Q: The target is enoyl-CoA hydratase from Acidimicrobiales: MDTLLLAAWSYARLRPSGRSQGVKLGLSEVALGLIPGMGGTALLRRHLPSALAMEMLLCAKPIISDDLAESGLFNRLVPASETLATALDIAQTVASNAPLAVQAARQVVRKSADLEESKALLLETEVGEALTQTEDATEGPLAFMQKRPPEFHGR

The starting minibinder is: SHFMNGFAPEARAEAERLKKELQDLSGRAKYKEAVPVLKQLLELVDEENPELIARAGEILSQL

This is the structural model for those sequences.
Amino acid sequence: MDTLLLAAWSYARLRPSGRSQGVKLGLSEVALGLIPGMGGTALLRRHLPSALAMEMLLCAKPIISDDLAESGLFNRLVPASETLATALDIAQTVASNAPLAVQAARQVVRKSADLEESKALLLETEVGEALTQTEDATEGPLAFMQKRPPEFHGR
Amino acid sequence: SHFMNGFAPEARAEAERLKKELQDLSGRAKYKEAVPVLKQLLELVDEENPELIARAGEILSQL
């Protein structure tokens, strides 16, 4: 499941309420002499820029999702009625690309998150070199040079 | 799974089935075949808990 399309990553919606927009995100445990459990402390910086993650953790103050719009936490901000269609459109775009390359890219991003930089770059190189042996890696450049849509088959 | 809390039992069973199908298709890099299954799952989430659809990417990143 972790290999699902990047396009299905975080979305926020705009609410037509008379109150604050977006979802409040906050971790208040340090105000109680504790830290967030269940990955709320150890994993937070994997989802947010480090400065923002530290502010959330150490200030114990909620931040609303509209204020996070430019942080990169959400890849799209759309009205609630458009969220499903937007997610599916991005998923369809990802599905139109070379499937082995999509799979490899997702795996490198995830595995490299816990690696030192030199080991992450080695993994990327090894995976990238293996992709050059696929039929799709021949088709992609050929279709581009011929100004036609590529036909990928996952081999 | 966390996003299925509060689903009706039949909806939870269907969501688990769709999730397993997505996991199988994604593991085999069958992304074109995965899109309609993803659509079914997201529609079910929207029906069972409309507030969660705004976080579809967060939900799916946990799957």
């Amino acid at each position: 499941m972790d290999t699902l399309l990047l396009a299905a990553w975080s979305y926020a919606r705009l609410r037509p309420s008379g109150r604050s927009q977006g979802v409040k995100l906050g971790l208040s445990e340090v105000a109680l002499g504790l830290i967030p459990g269940m990955g709320g402390t150890a994993l937070l910086r994997r989802h947010l820029p480090s400065a923002l993650a530290m502010e959330m953790l150490l200030c114990a103050k909620p931040i609303i999702s509209d204020d996070l719009a430019e942080s990169g936490l959400f890849n799209r901000l759309v009205p609630a009625s458009e969220t499903l269609a937007t997610a599916l459109d991005i998923a369809q775009t990802v599905a139109s690309n070379a499937p082995l390359a999509v799979q490899a890219a997702r795996q490198v991003v995830r595995k490299s998150a816990d690696l030192e930089e030199s080991k992450a770059l080695l993994l990327e190189t090894e995976v990238g070199e293996a992709l050059t042996q696929t039929e799709d890696a021949t088709e992609g450049p050929l279709a581009f040079m011929q100004k036609r849509p590529p036909e990928f088959h996952g081999r | 799974s966390h996003f299925m809390n509060g689903f009706a039992p039949e909806a939870r069973a269907e969501a688990e089935r769709l999730k397993k199908e997505l996991q199988d298709l994604s593991g085999r890099a069958k992304y074109k075949e995965a899109v309609p299954v993803l659509k079914q799952l997201l529609e079910l989430v929207d029906e069972e808990n409309p507030e969660l659809i705004a976080r579809a990417g967060e939900i799916l990143s946990q799957l």

A: All structures and binding changes discussed here are computational predictions, and none is confirmed by measurement.

Q: What does Leu63→Phe do in the binder?

A: Leu63 makes a backbone-to-backbone hydrogen bond with target Asp2. The edit leaves predicted affinity about the same, so it is not kept. The pose shifts and Phe63 rests against target Ala91 and Val94, perhaps an even trade of hydrogen bonding for nonpolar contact.

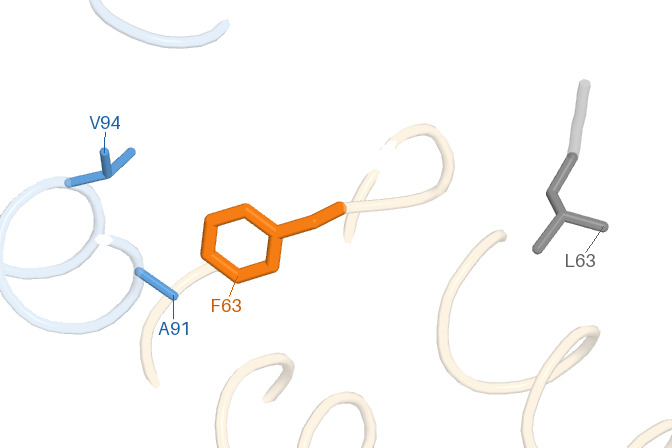
Leu63→Phe near target Ala91 and Val94, with the old binder overlaid on the new pose, the old side chain gray, the new one orange and target residues blue. Dashes in these pictures mark polar contacts in a single prediction; only those that persist from model to model count as bonds in the text.

Q: What about Glu51→Asp + Gln62→Met + Leu63→Phe?

A: Of these, only Leu63 has a steady partner, target Asp2. This variant is a better predicted binder and becomes the parent sequence. In a shifted pose, Phe63 again meets target Ala91 and Val94, while Asp51 and Met62 make no lasting contact. The contacts do not explain why the combination helps.

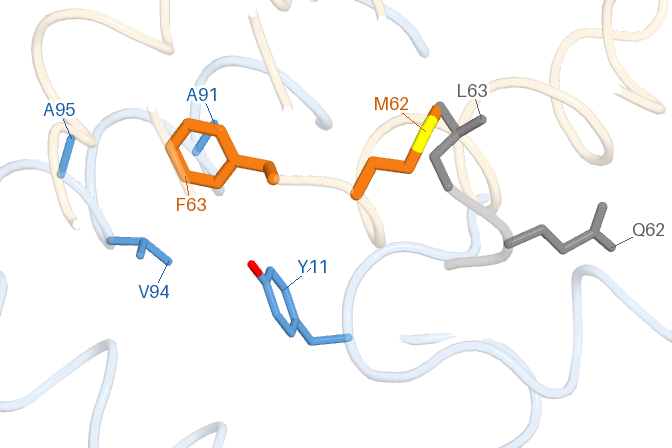
Leu63→Phe and Gln62→Met, overlaid on the new pose, with target Tyr11, Ala91, Val94 and Ala95.

Q: How does Phe63→Ile compare with that parent sequence?

A: Phe63 lies against target Ala91 and Val94. With isoleucine, predicted affinity is lower. The pose shifts: Ile63 forms backbone hydrogen bonds with target Leu4 and Leu5 and touches Leu6, while binder Leu42 loses target Leu88. The new contacts apparently cannot replace those on the target helix.

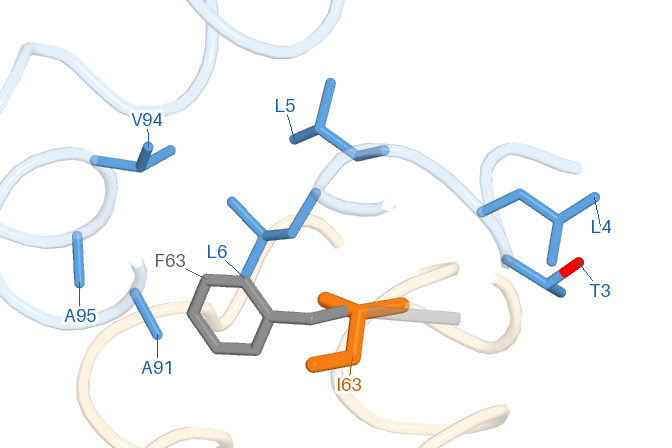
Phe63→Ile with target Leu4, Leu5, Leu6, Ala91 and Val94.

Q: And Lys39→Leu + Ile53→Val + Leu60→Ile?

A: These residues touch target Leu88, Val23 and Ile90, respectively. The variant scores below the parent sequence. Leu39 keeps its partner, Val53 only grazes target Tyr11 and Thr83, and Ile60 moves to target Ala8. The shifted pose also separates binder Leu42 from target Leu88, suggesting looser packing overall.

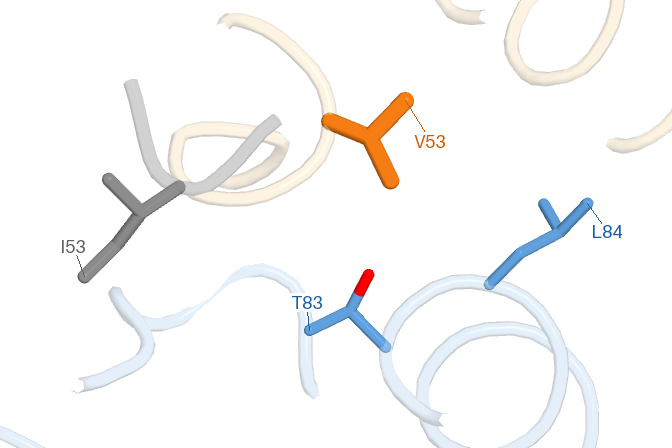
Ile53→Val, overlaid on the new pose, with target Thr83 and Leu84.

Q: What happens with Leu38→Thr + Leu42→Val + Ile53→Trp?

A: Both leucines contact target Leu88, Leu42 also reaches target Leu84, and Ile53 meets target Val23. Predicted affinity is far lower. Thr38 loses steady contact, Val42 keeps only target Leu84, and Trp53 lies against target Leu4 and Arg13. Shorter side chains may leave target Leu88 poorly covered, though no edit is isolated.

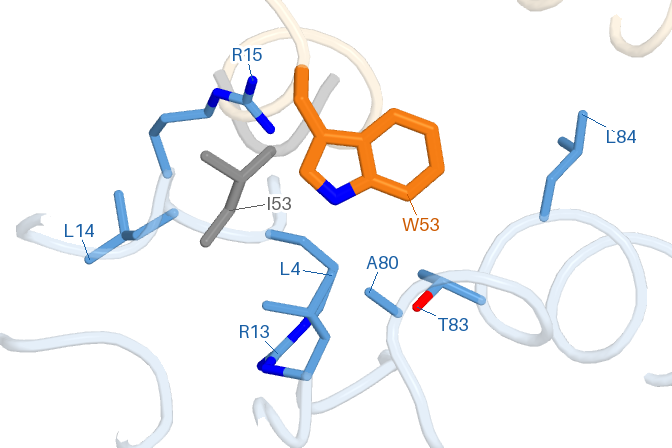
Ile53→Trp, overlaid on the new pose, with target Leu4, Arg13, Thr83 and Leu84.

Q: What about Phe63→Val?

A: The phenylalanine ring sits on target Ala91 and Val94. Replacing it is predicted to diminish binding. The pose shifts, Val63 only skims target Arg106, and binder Leu42 loses target Leu88. Valine is probably too short to cover the ring's patch.

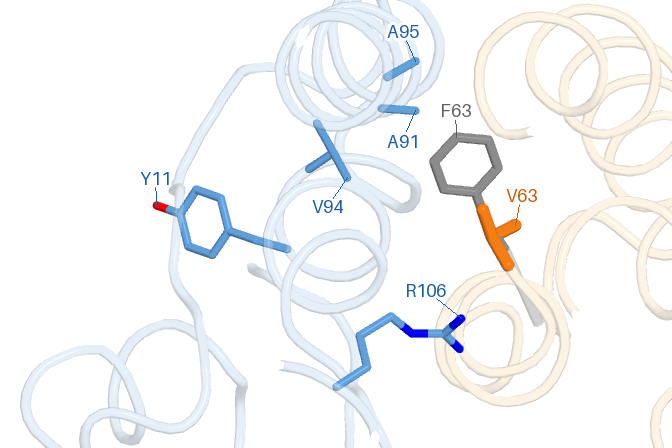
Phe63→Val with target Tyr11, Ala91, Val94 and Arg106.

Q: And Ala29→Asn + Gly57→Ile + Phe63→Lys?

A: Ala29 touches target Pro99 and Gln103, Gly57 has no steady partner, and Phe63 covers target Ala91 and Val94. This variant is a much poorer predicted binder. The pose shifts, with Asn29 keeping only target Gln103, Ile57 meeting target Trp9, and Lys63 brushing target Asp2. Losing the ring's packing and binder Gly27's backbone hydrogen bond to target Gln103 plausibly contributes.

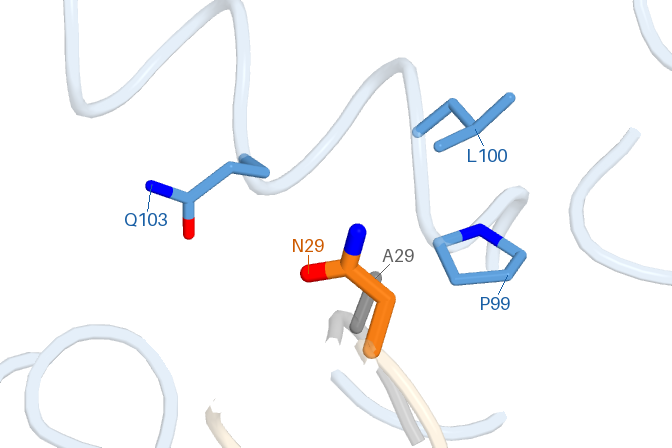
Ala29→Asn with target Pro99, Leu100 and Gln103.

Q: How does Ala56→Asp fare?

A: Ala56 lightly touches target Thr83. The edit is predicted to be harmless, but brings no gain and is not kept. Asp56 has no steady contact in the shifted pose, so its charge can probably stay in water.

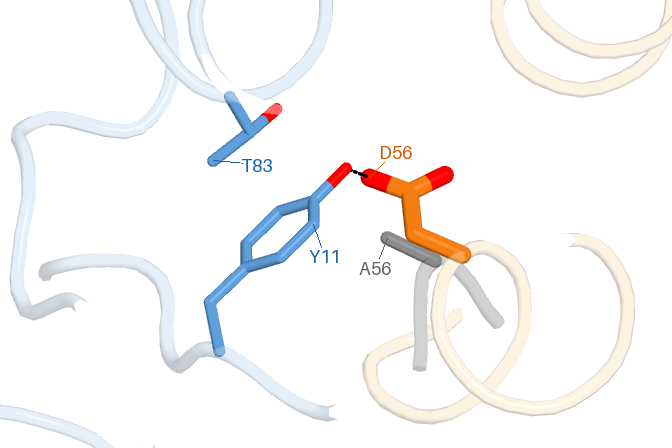
Ala56→Asp with target Tyr11 and Thr83.

Q: And Leu52→Asn?

A: Leu52 rests against target Leu84. The edit is predicted to boost binding and joins the parent sequence. Asn52 has no lasting target contact, so direct interactions do not explain the gain. The accompanying pose shift may seat other residues better.

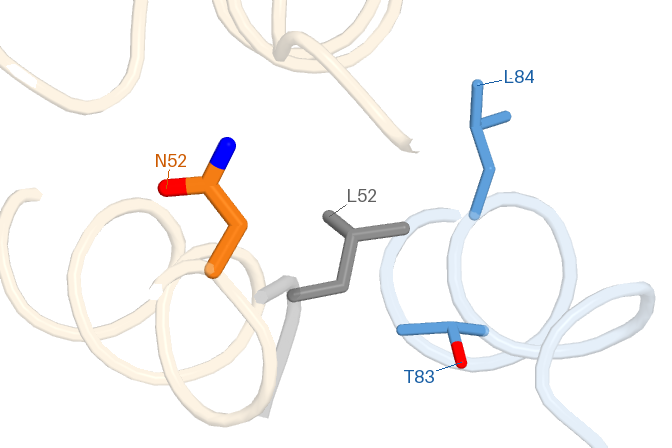
Leu52→Asn with target Thr83 and Leu84.

Q: What does Ile53→Ala do?

A: Ile53 contacts target Val23. The variant scores about level with the parent sequence, which stays. Ala53 meets target Pro16, and binder Leu38 and Leu42 gain target Ala91 and Ala87, respectively. That may offset losses elsewhere, including hydrogen bonds to target Arg106 and Arg110.

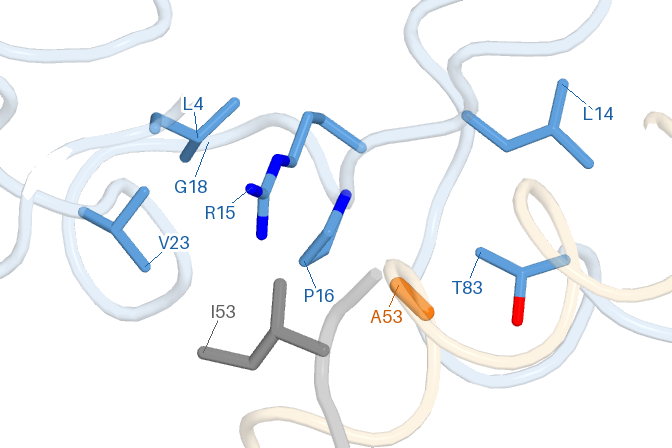
Ile53→Ala with target Leu4, Pro16, Val23 and Thr83.

Q: What about Leu60→Tyr?

A: Leu60 now sits against target Trp9 and Ala87. Tyrosine is predicted to be harmful. It touches target Tyr11 and Ala87 and hydrogen-bonds to the latter's backbone, but that bond may not repay the cost of fitting a larger, more polar group here.

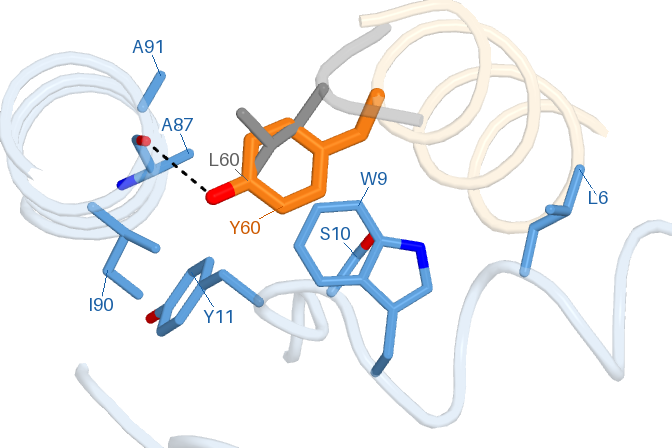
Leu60→Tyr with target Trp9, Tyr11, Ala87 and Ile90.

Q: And Asp46→Gln?

A: Asp46 has no steady target partner. Predicted affinity is higher with glutamine, and this variant becomes the parent sequence. Gln46 grazes target Leu84, binder Ile53 trades target Val23 for Thr83, and binder Ala54 gains target Leu4, although binder Ser61 loses its bond to target Arg110. A neutral amide may suit the edge of this hydrophobic patch better than a charge.

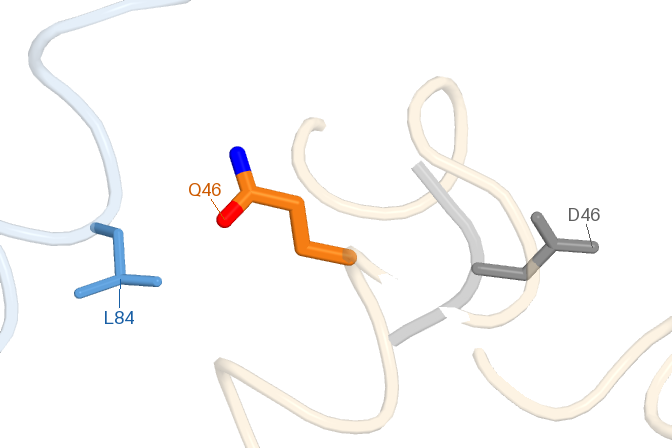
Asp46→Gln, overlaid on the new pose, with target Leu84.

Q: What comes of Leu42→Phe + Leu60→His + Phe63→Trp?

A: Leu42 touches target Leu84 and Leu88, and Leu60 nestles among target Ala8, Trp9, Ala87, Ile90 and Ala91. Phe63 covers target Ala91 and Val94, its backbone bonded to target Arg106. The variant scores far below the parent sequence. In a different pose, Phe42 keeps its partners and adds target Ala87, His60 has no steady contact, and Trp63 relocates to target Met38, Gly39 and Leu43. Disrupted packing at positions 60 and 63 is a likely cause.

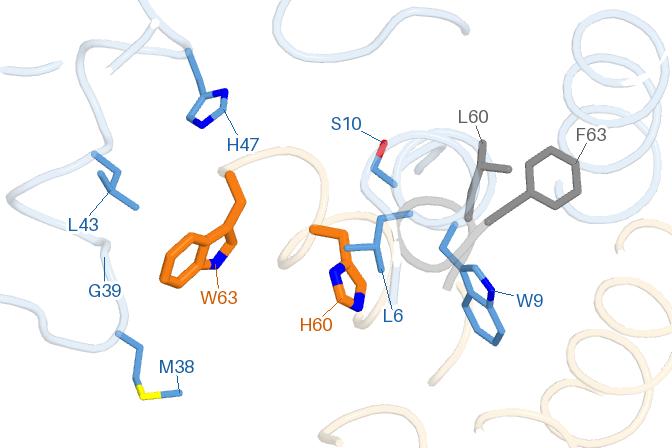
Phe63→Trp and Leu60→His, overlaid on the new pose, with target Trp9, Met38, Gly39 and Leu43.

Q: And Arg28→Gln + Val35→Asn + Gly57→Ile?

A: Arg28 brushes target Gln103, Val35 contacts target Ala91 and Gln92, and Gly57 skims target Leu6, Ala7 and Ala8. The result is a poorer predicted binder. Gln28 keeps the light contact, Asn35 hydrogen-bonds to target Ala91's backbone, and Ile57 reaches target Ala12, Leu14, Thr83 and Ala87. The added bulk may drive the pose shift, which parts binder Leu42 from target Leu88.

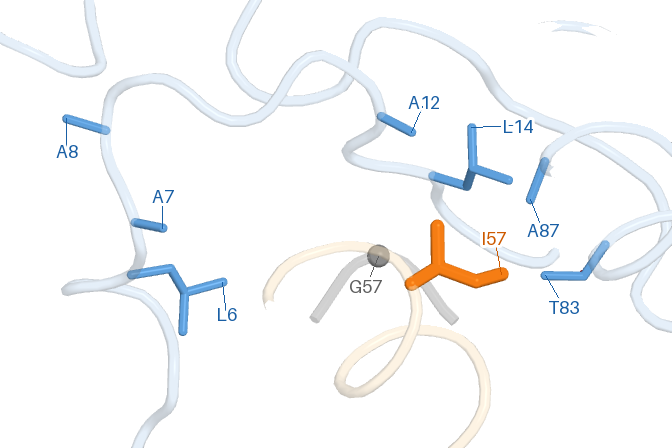
Gly57→Ile with target Leu6, Ala12, Leu14, Thr83 and Ala87.

Q: How about Lys39→Trp?

A: Lys39 lies along target Leu88. The edit is predicted to diminish binding. Trp39 touches target Leu84 and Leu88, but binder Leu38 and Leu42 both lose the latter, suggesting that the large ring crowds out its neighbours.

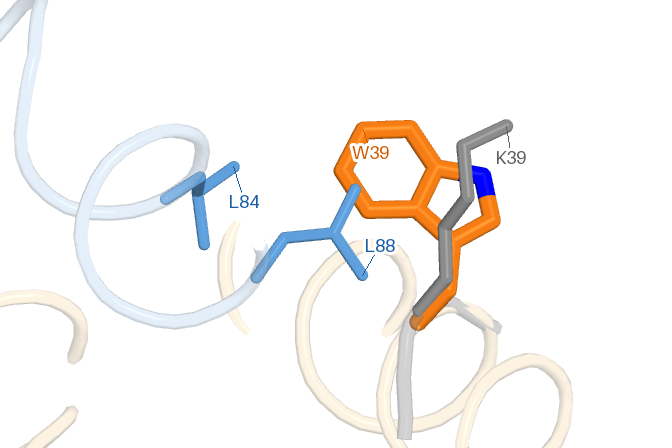
Lys39→Trp with target Leu84 and Leu88.

Q: And Ala29→Gly + Val35→Ala + Glu43→Ile?

A: Ala29 meets target Pro99 and Gln103, Val35 meets target Ala91 and Gln92, and Glu43 grazes target Leu84. Predicted affinity is lower. Gly29 and Ala35 make only glancing contacts, and Ile43 adds nothing new. Trimming the small side chains probably loosens the fit.

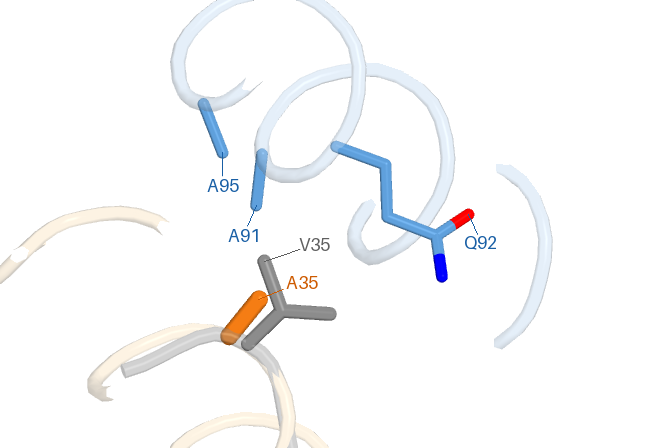
Val35→Ala with target Ala91, Gln92 and Ala95.

Q: What does Phe63→Val do in the current parent sequence?

A: Phe63 covers target Ala91 and Val94 and bonds through its backbone to target Arg106. Here valine makes a far poorer predicted binder. The hydrogen bond survives while the packing disappears, which points to the ring as the important part.

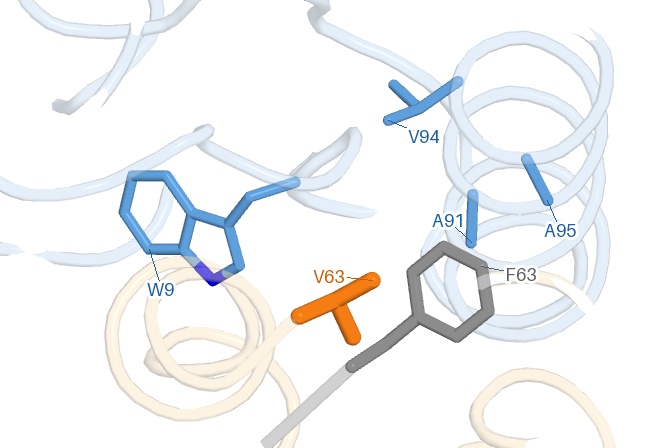
Phe63→Val with target Trp9, Ala91, Val94 and Ala95.

Q: What about Leu42→Tyr?

A: Leu42 spans target Leu84 and Leu88. Predicted affinity is essentially unchanged, and leucine stays. Tyr42 keeps both partners and adds target Ala87, so there seems to be room for a ring but little reward.

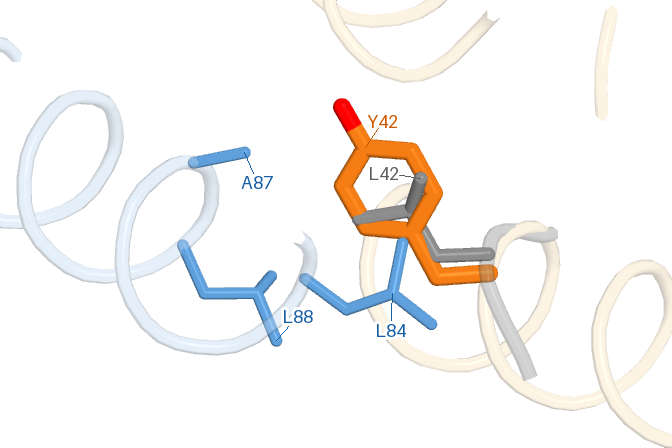
Leu42→Tyr with target Leu84, Ala87 and Leu88.

Q: And Ala54→Val?

A: Ala54 sits against target Leu4. The variant scores below the parent sequence. Val54 contacts target Tyr11 instead, perhaps because a branched side chain fits poorly where alanine sits. Valine also generally favors helices less.

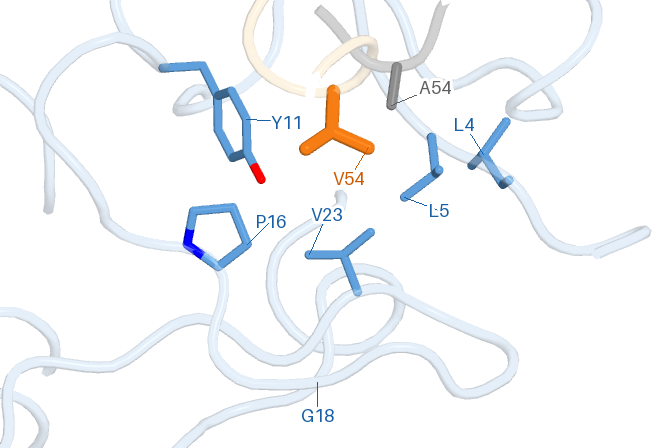
Ala54→Val with target Leu4, Leu5, Tyr11 and Pro16.

Q: Which design is best overall?

A: It carries Asp46→Gln + Glu51→Asp + Leu52→Asn + Gln62→Met + Leu63→Phe and is a far better predicted binder than the start, with a confidently modelled interface.

Its sequence is: SHFMNGFAPEARAEAERLKKELQDLSGRAKYKEAVPVLKQLLELVQEENPDNIARAGEILSMF

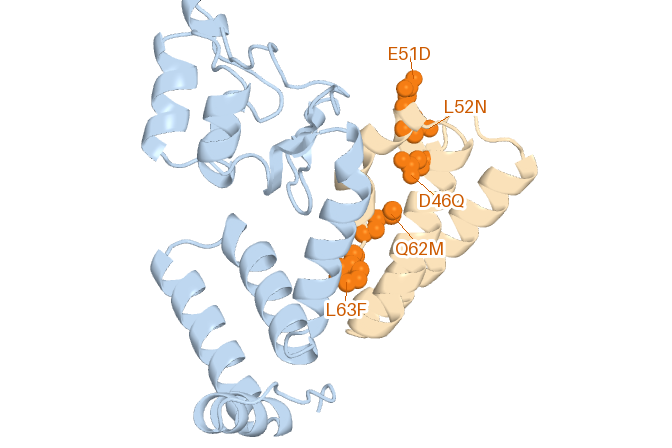
The final complex, with the target pale blue, the binder pale orange and side chains that differ from the start as orange spheres.

Q: What does this target want from a binder?

A: The predictions favor nonpolar coverage of the target helix from Thr83 to Ala95. Binder Val35 meets target Ala91 and Gln92, while binder Leu38, Lys39 and Leu42 surround target Leu88, with tyrosine tolerated at 42. Leucine suits binder position 60, between that helix and target Trp9, and phenylalanine suits 63, over target Ala91 and Val94.

Alanine appears to fit binder positions 29 and 54, and neutral polar residues are favored at 46 and 52. Binder Tyr31's packing and Gly27's backbone bond to target Gln103 also feature, though neither residue is varied.

The predictions disfavor valine or isoleucine at binder position 63, tyrosine at 60, tryptophan at 39 and valine at 54. Shortening 29, 35, 38 or 42 also looks risky, although that evidence comes only from combined edits.